User: The target is a Staphylococcus polymorphic toxin type 50 domain-containing protein, possibly just one domain of it.

Target sequence: LLKCYSLNGKIFKVKEMIESGKIKIEINPEKQNRYFLGHKLYLKNKIYALQNDERFPSYTILSIEELNDLLKKCSMTGKILVDKFGFNRKEIINFEKTIGKAYACGKYINAAYGKIHYSKTGSHIVPFVSKEK

Starting minibinder, 82 residues: NDELERLVDDFLDDFGHGYAFAEAVKQLSPADRRELGALARRKLRRLRRRGTRRARRLFRRLIRVVRRSFSPRMAARILRNV

Predicted structure:
Amino acid sequence: LLKCYSLNGKIFKVKEMIESGKIKIEINPEKQNRYFLGHKLYLKNKIYALQNDERFPSYTILSIEELNDLLKKCSMTGKILVDKFGFNRKEIINFEKTIGKAYACGKYINAAYGKIHYSKTGSHIVPFVSKEK
Amino acid sequence: NDELERLVDDFLDDFGHGYAFAEAVKQLSPADRRELGALARRKLRRLRRRGTRRARRLFRRLIRVVRRSFSPRMAARILRNV
Repeated sequence: LLKCYSLNGKIFKVKEMIESGKIKIEINPEKQNRYFLGHKLYLKNKIYALQNDERFPSYTILSIEELNDLLKKCSMTGKILVDKFGFNRKEIINFEKTIGKAYACGKYINAAYGKIHYSKTGSHIVPFVSKEK
Repeated sequence: NDELERLVDDFLDDFGHGYAFAEAVKQLSPADRRELGALARRKLRRLRRRGTRRARRLFRRLIRVVRRSFSPRMAARILRNV
């Protein structure tokens, strides 16, 4: 939000959503805790994934405080995801440093990308490995 | 309800959300649970129409979590003709 390019209404609409309370630029700890290696929610989600032959959940190596700092510094600076109704409340950001690990090809790999999930009750960051390369 | 839409979308975008989804359904009012079911059904129909390998995988994932999260009767109604 500190420096924005003119993206014909996309940035303006996001600003309106923040001001109207439709999204909150702050980590929601209850949602984010699903992505901490030692947290019971992470463990239960990993067990669910094992039981259902799904990829294991990502986890972050950063604290809630560190994630909040990244979110406030970097929100709306990455790839804003859209669908036919406009902004779909997700963003992919390249943090250019490892923020966690994501499961790929049978193992956890360092992740420098994060997929931000915005919502009314707060946001969370999911470590993400881009296929761009 | 925006939070209900986020619940479905987060499940589909994030691996390992299945337990969190199931627990959230347990805590919903009957009205919100019916609304979540309708949202899930709408998403299932959209995924079916896409036809890609990724869409078929997400379709199966959503069916499984619906069966685990809702009562058998409600799950059957959500999944009818999808």

What does the site look like?

Model: It is rich in basic and aromatic residues. Target helices supply Leu41, Lys44, Asn45, Tyr48 and Asn52, strands supply Lys90, His117 and Val126, and loops supply Arg34, Tyr35, Arg55, Ser58 and the acidic Glu54. All structures and binding changes here are computed, with no measurement to confirm them. Each round is compared with the reference, the best design so far.

User: What does E3V do in binder helix 1?

Model: E3V comes out far behind in the prediction. Glu3 forms a salt bridge with target Lys31 and hydrogen bonds with target Thr121. Valine's side chain can do neither, which may be why the variant has no reliable placement.

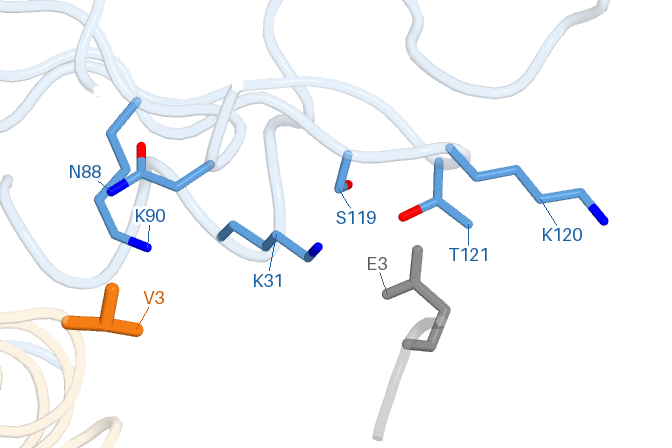
E3V is overlaid on the reference pose near target Lys31 and Thr121, with the old side chain gray, the new one orange and target residues blue. These views use one predicted model apiece and draw its polar contacts as dashes; some don't hold up in repeat predictions, and the text doesn't count them.

User: And F15N, in the loop after helix 1?

Model: F15N is predicted to boost binding and becomes the reference. Phe15 rests against target Arg55, whereas Asn15 hydrogen-bonds to the target's Ser58, meets its Val126 and makes a backbone hydrogen bond to its Tyr35. A small amide seems to suit these polar partners, although binder Asp14 loses a hydrogen bond to target His117.

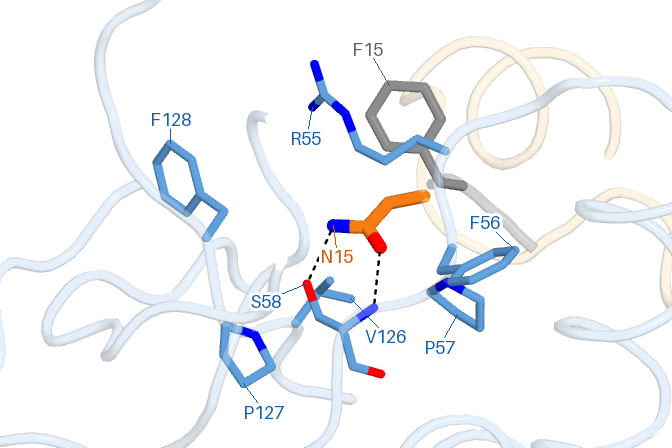
F15N is shown with target Arg55, Ser58 and Val126.

User: What about R64Y in helix 4?

Model: The prediction puts R64Y far behind. Arg64 pairs with target Glu54 and hydrogen-bonds to the backbone of target Asn52. With tyrosine the binder's position is uncertain, plausibly because the charge pair is gone.

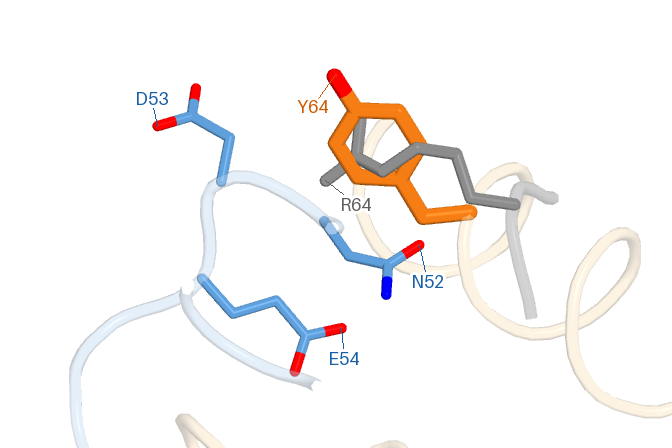
R64Y appears beside target Asn52 and Glu54.

User: How does D10Q fare in helix 1?

Model: D10Q is predicted to diminish binding greatly. Asp10 hydrogen-bonds to target His117, and the variant finds no convincing fit. Glutamine can also form hydrogen bonds, so aspartate's charge or shorter reach may matter.

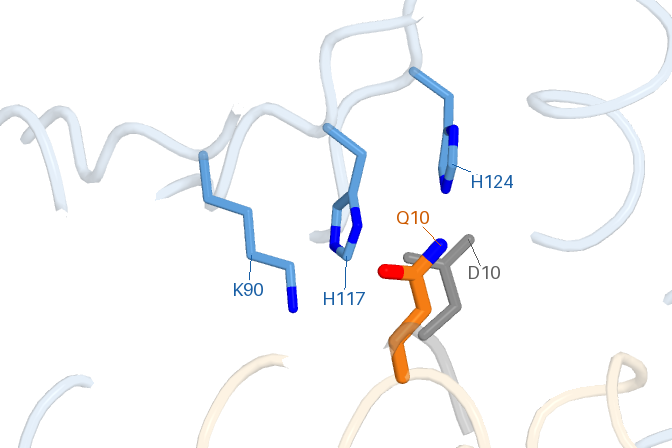
D10Q is overlaid on the reference pose near target Lys90 and His117.

User: Suppose D10Q comes with Y19A, in helix 2?

Model: Together they come out far behind in the prediction. Besides the change at Asp10, this removes the Tyr19 side chain, which lies against target Lys44 and Asn45. No dependable complex emerges, and this round cannot apportion the loss.

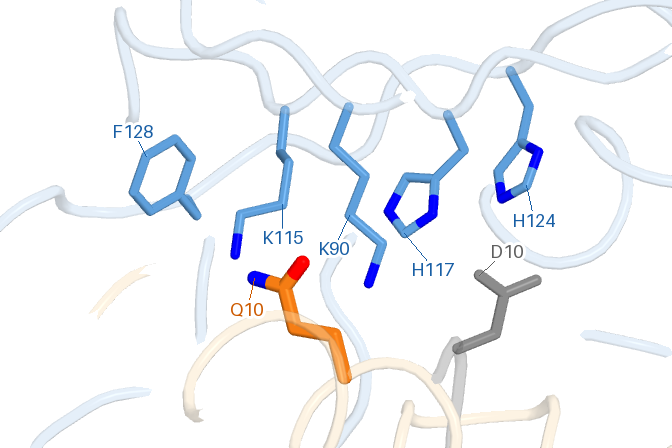
D10Q from the double variant is overlaid on the reference pose near target Lys115 and His117.

User: What happens with E3I?

Model: E3I is predicted to diminish binding sharply, leaving the placement unresolved. In this reference Glu3 only grazes target Lys31, Ser119 and Thr121, so contacts explain little. Both valine and isoleucine remove a charge and branch near the backbone, which may unsettle the helix.

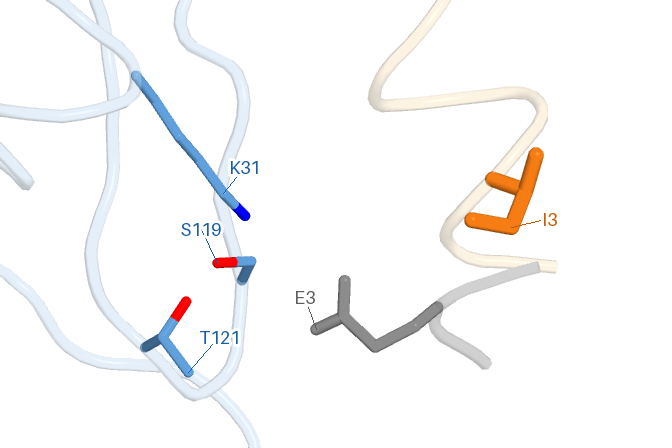
E3I is overlaid on the reference pose beside target Lys31, Ser119 and Thr121.

User: And D14G, in the loop?

Model: D14G comes out behind in the prediction. Asp14 only brushes target Arg55, and glycine has no lasting contact. The binder shifts, and its Asp13 loses target Lys90 and His117 while new contacts form earlier in helix 1. Glycine may make the loop too flexible.

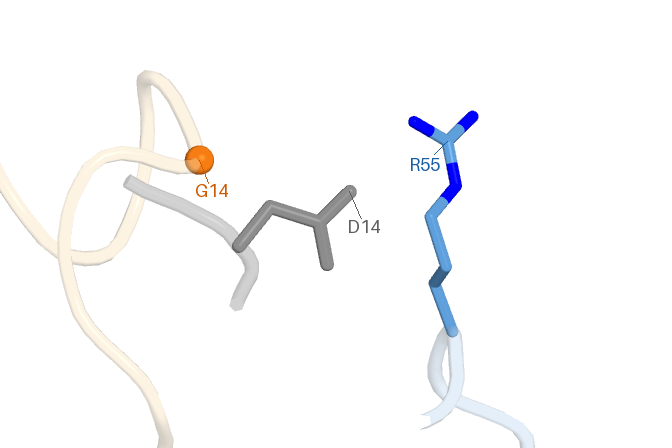
D14G is shown near target Arg55.

User: What about R54E with R64Y, both in helix 4?

Model: The pair is predicted to diminish binding greatly, with no trustworthy placement. Binder Arg54 has no stable target partner, while replacing Arg64 removes its bridge to target Glu54. R64Y alone already falls far behind, so the effect of R54E is unclear.

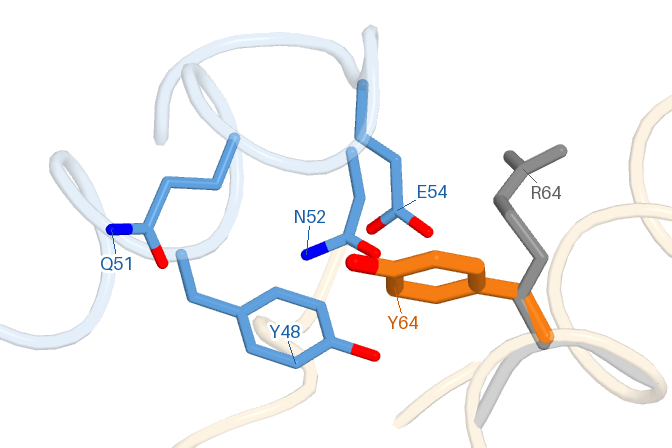
R64Y from the double variant is overlaid on the reference pose near target Asn52 and Glu54.

User: How does Y19A do alone?

Model: Y19A lands far behind in the prediction. Tyr19 hydrogen-bonds to target Lys44 and covers both it and target Asn45. Alanine's methyl group probably leaves that surface bare, and the variant cannot be placed reliably.

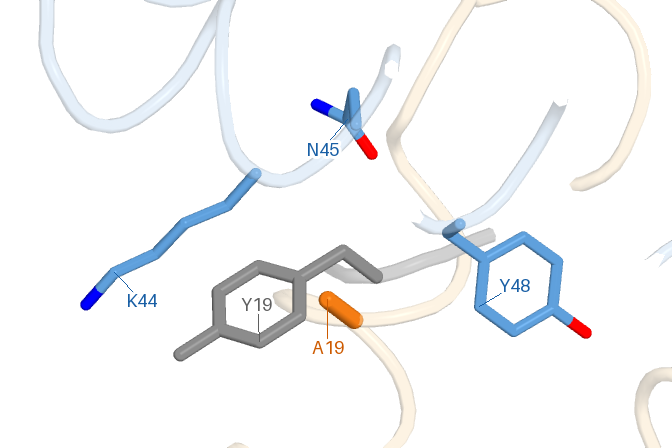
Y19A is overlaid on the reference pose by target Lys44, Asn45 and Tyr48.

User: What about N15F together with R57H in helix 4?

Model: This combination comes out behind in the prediction. Phe15 returns to target Arg55 and gives up the hydrogen bonds to target Ser58. His57 removes a positive charge near that same arginine, but any relief appears too small to compensate.

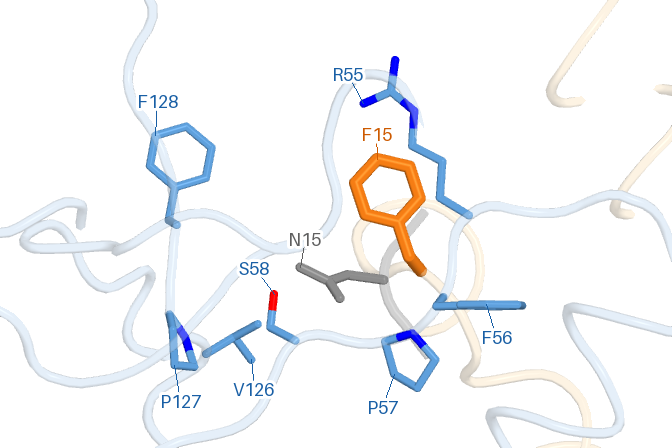
N15F is shown among target Arg55, Ser58 and Val126.

User: And A20D in helix 2?

Model: A20D is predicted to diminish binding severely. Ala20 lightly touches target Arg34 and Asn45, and the aspartate variant has no clear docking position. An acid near arginine looks attractive, but this short side chain may hold its charge in an awkward spot.

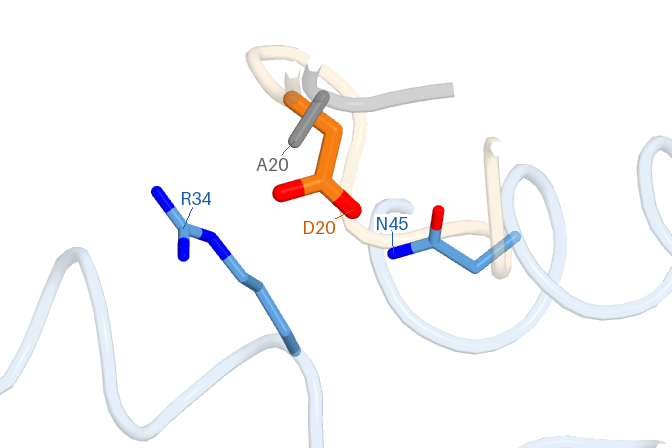
A20D is overlaid on the reference pose near target Arg34 and Asn45.

User: What do R6Q in helix 1 and T52S in a loop do together?

Model: They come out far ahead in the prediction, and both join F15N in the reference. Arg6 sits near the like charge of target Arg89. Neutral Gln6 nestles against the target's Arg89 and Ser119 and hydrogen-bonds to its Tyr118 backbone. Binder position 52 has no persistent contact before or after, so relief of repulsion at position 6 is the likelier explanation, though neither mutation is tested alone.

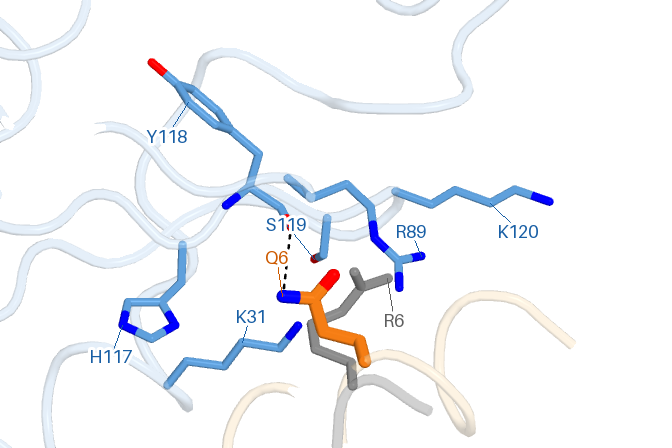
R6Q is shown with target Arg89, Tyr118 and Ser119.

User: How about R68T in helix 4?

Model: R68T is predicted to diminish binding. Arg68 lies against target Asn52 and hydrogen-bonds to it, while threonine merely skims target Tyr48. It is probably too short to replace that contact.

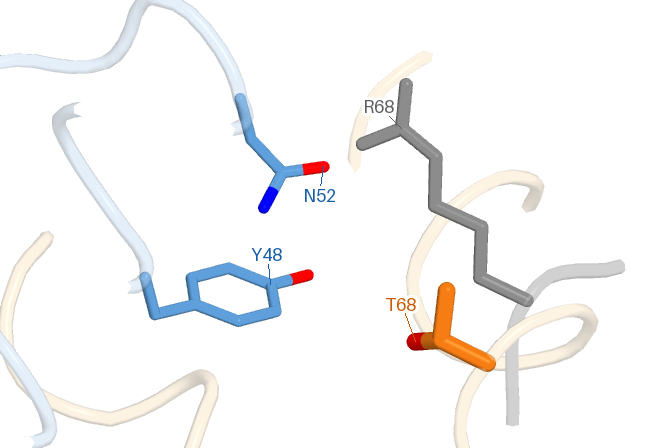
R68T appears beside target Tyr48 and Asn52.

User: What does A20E do?

Model: A20E comes out ahead in the prediction and is carried into the reference. Ala20 simply rests against target Arg34. Glu20 forms a salt bridge with it, touches target Leu41 and hydrogen-bonds to target Asn45, although binder Gln6 and Asp10 each lose a hydrogen bond. Glutamate's extra carbon may provide reach that aspartate lacks, but the two are tried on different references.

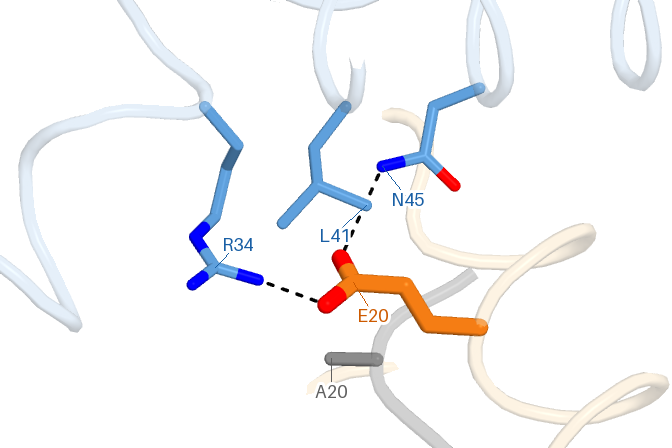
A20E is shown with target Arg34, Leu41 and Asn45.

User: And G18I in helix 2?

Model: G18I falls far behind in the prediction. Gly18 makes only glancing contact with target Asn45 and Tyr48, and with isoleucine no credible complex forms. There may be no room for a bulky side chain.

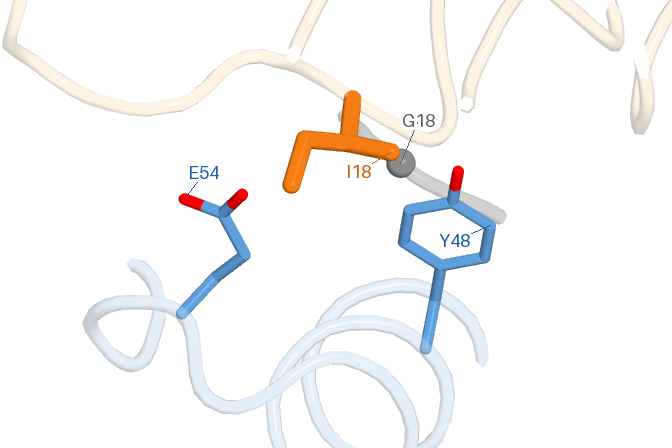
G18I is shown near target Tyr48 and Glu54.

User: What about D9A in helix 1?

Model: D9A is predicted to diminish binding greatly. Both residues scarcely reach target Lys90, so the local contact does not explain it. The binder shifts, however, and its Asp14, Tyr19 and Glu20 lose backbone hydrogen bonds to the target. Asp9 might help orient it on this basic surface.

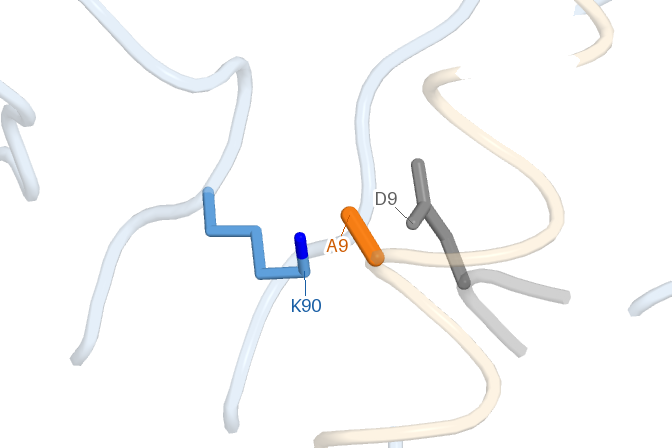
D9A appears beside target Lys90.

User: How does R64Y fare on the current reference?

Model: It again comes out far behind in the prediction. Tyr64 touches and hydrogen-bonds to target Asn52, but Arg64's salt bridge to target Glu54 is lost. A neutral contact seems a poor substitute for that charge pair.

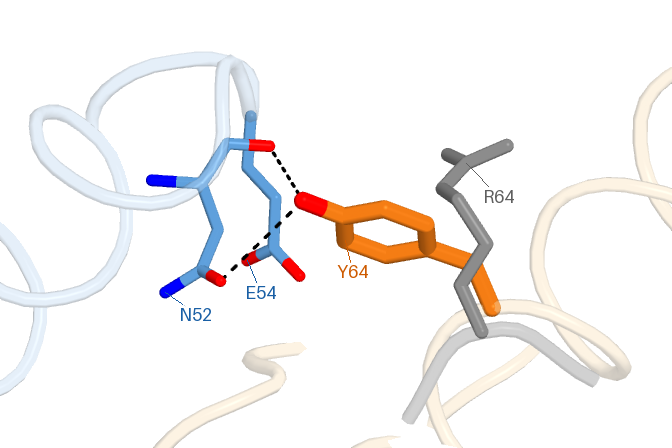
R64Y is shown with target Asn52 and Glu54.

User: And N15F by itself?

Model: N15F is predicted to diminish binding sharply. Phenylalanine leans on target Glu54 and Arg55, abandoning asparagine's contacts with target Ser58 and Val126. Binder Asp14 and Glu20 also lose hydrogen bonds while others form, suggesting that Asn15 helps seat the surrounding segment.

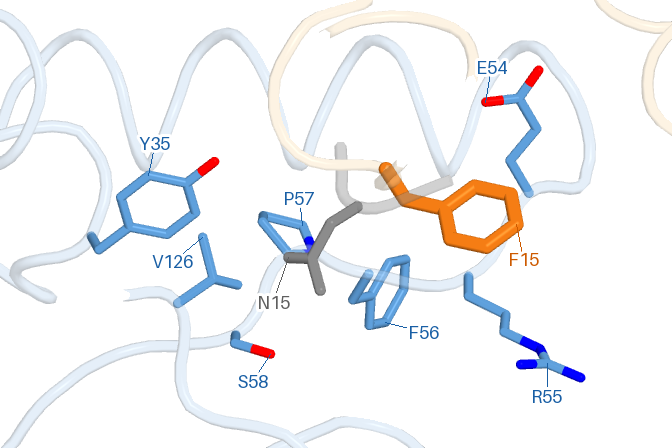
N15F appears among target Glu54, Arg55, Ser58 and Val126.

User: What happens with Y19T?

Model: The prediction places Y19T far behind. Tyr19 spans target Leu41, Lys44, Asn45 and Tyr48. Threonine adds a hydrogen bond to that asparagine but no longer reaches the leucine. The binder shifts, and its Asn15 loses the bonds to target Ser58. As with alanine, a small residue seems unable to replace the ring.

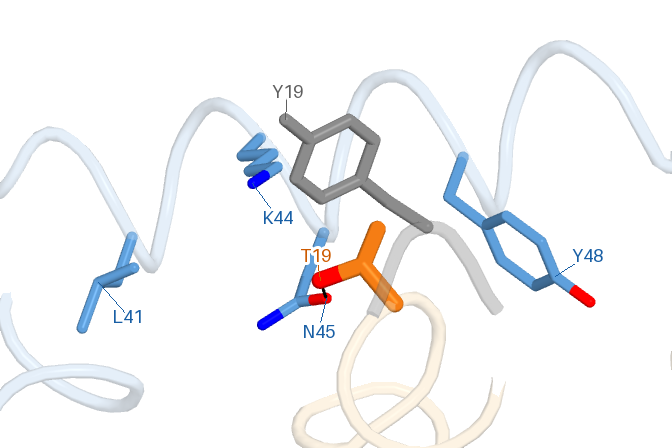
Y19T is shown with target Leu41, Lys44, Asn45 and Tyr48.

User: Which design is best overall?

Model: The one carrying R6Q, F15N, A20E and T52S. It comes out far ahead of the start in the prediction, with a confidently modelled interface.

Its sequence: NDELEQLVDDFLDDNGHGYEFAEAVKQLSPADRRELGALARRKLRRLRRRGSRRARRLFRRLIRVVRRSFSPRMAARILRNV

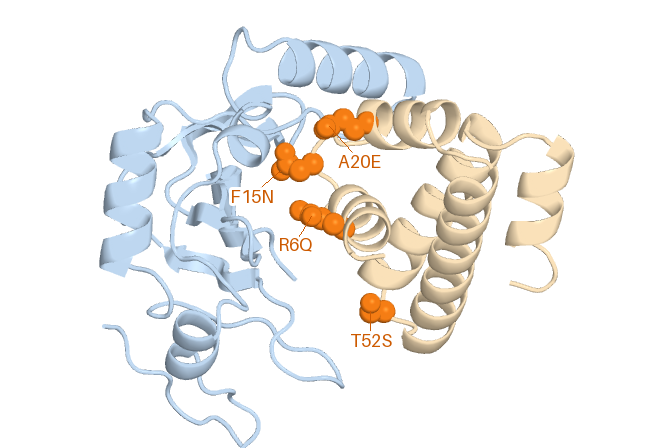
The final complex shows the target in pale blue and the binder in pale orange, with side chains that differ from the start as orange spheres.

User: What does this target want from a binder?

Model: The predictions favor an interface centred on the binder's first loop and helix 2: a small amide at 15 for target Ser58, a large aromatic at 19 against the target helix bearing Lys44 and Asn45, and glutamate at 20 for target Arg34. In helix 4 they favor long, positive side chains at 64 and 68 for target Glu54 and Asn52. Along helix 1, facing basic target residues, they favor keeping the acids at 3, 9 and 10, and probably a neutral polar residue at 6.

They argue against branched hydrophobic residues at binder positions 3 and 18, glycine at 14, phenylalanine at 15, small residues at 19, aspartate at 20, tyrosine at 64 and threonine at 68. Even residues with little direct contact, such as binder Asp9 and Gly18, can be costly to change in the predictions.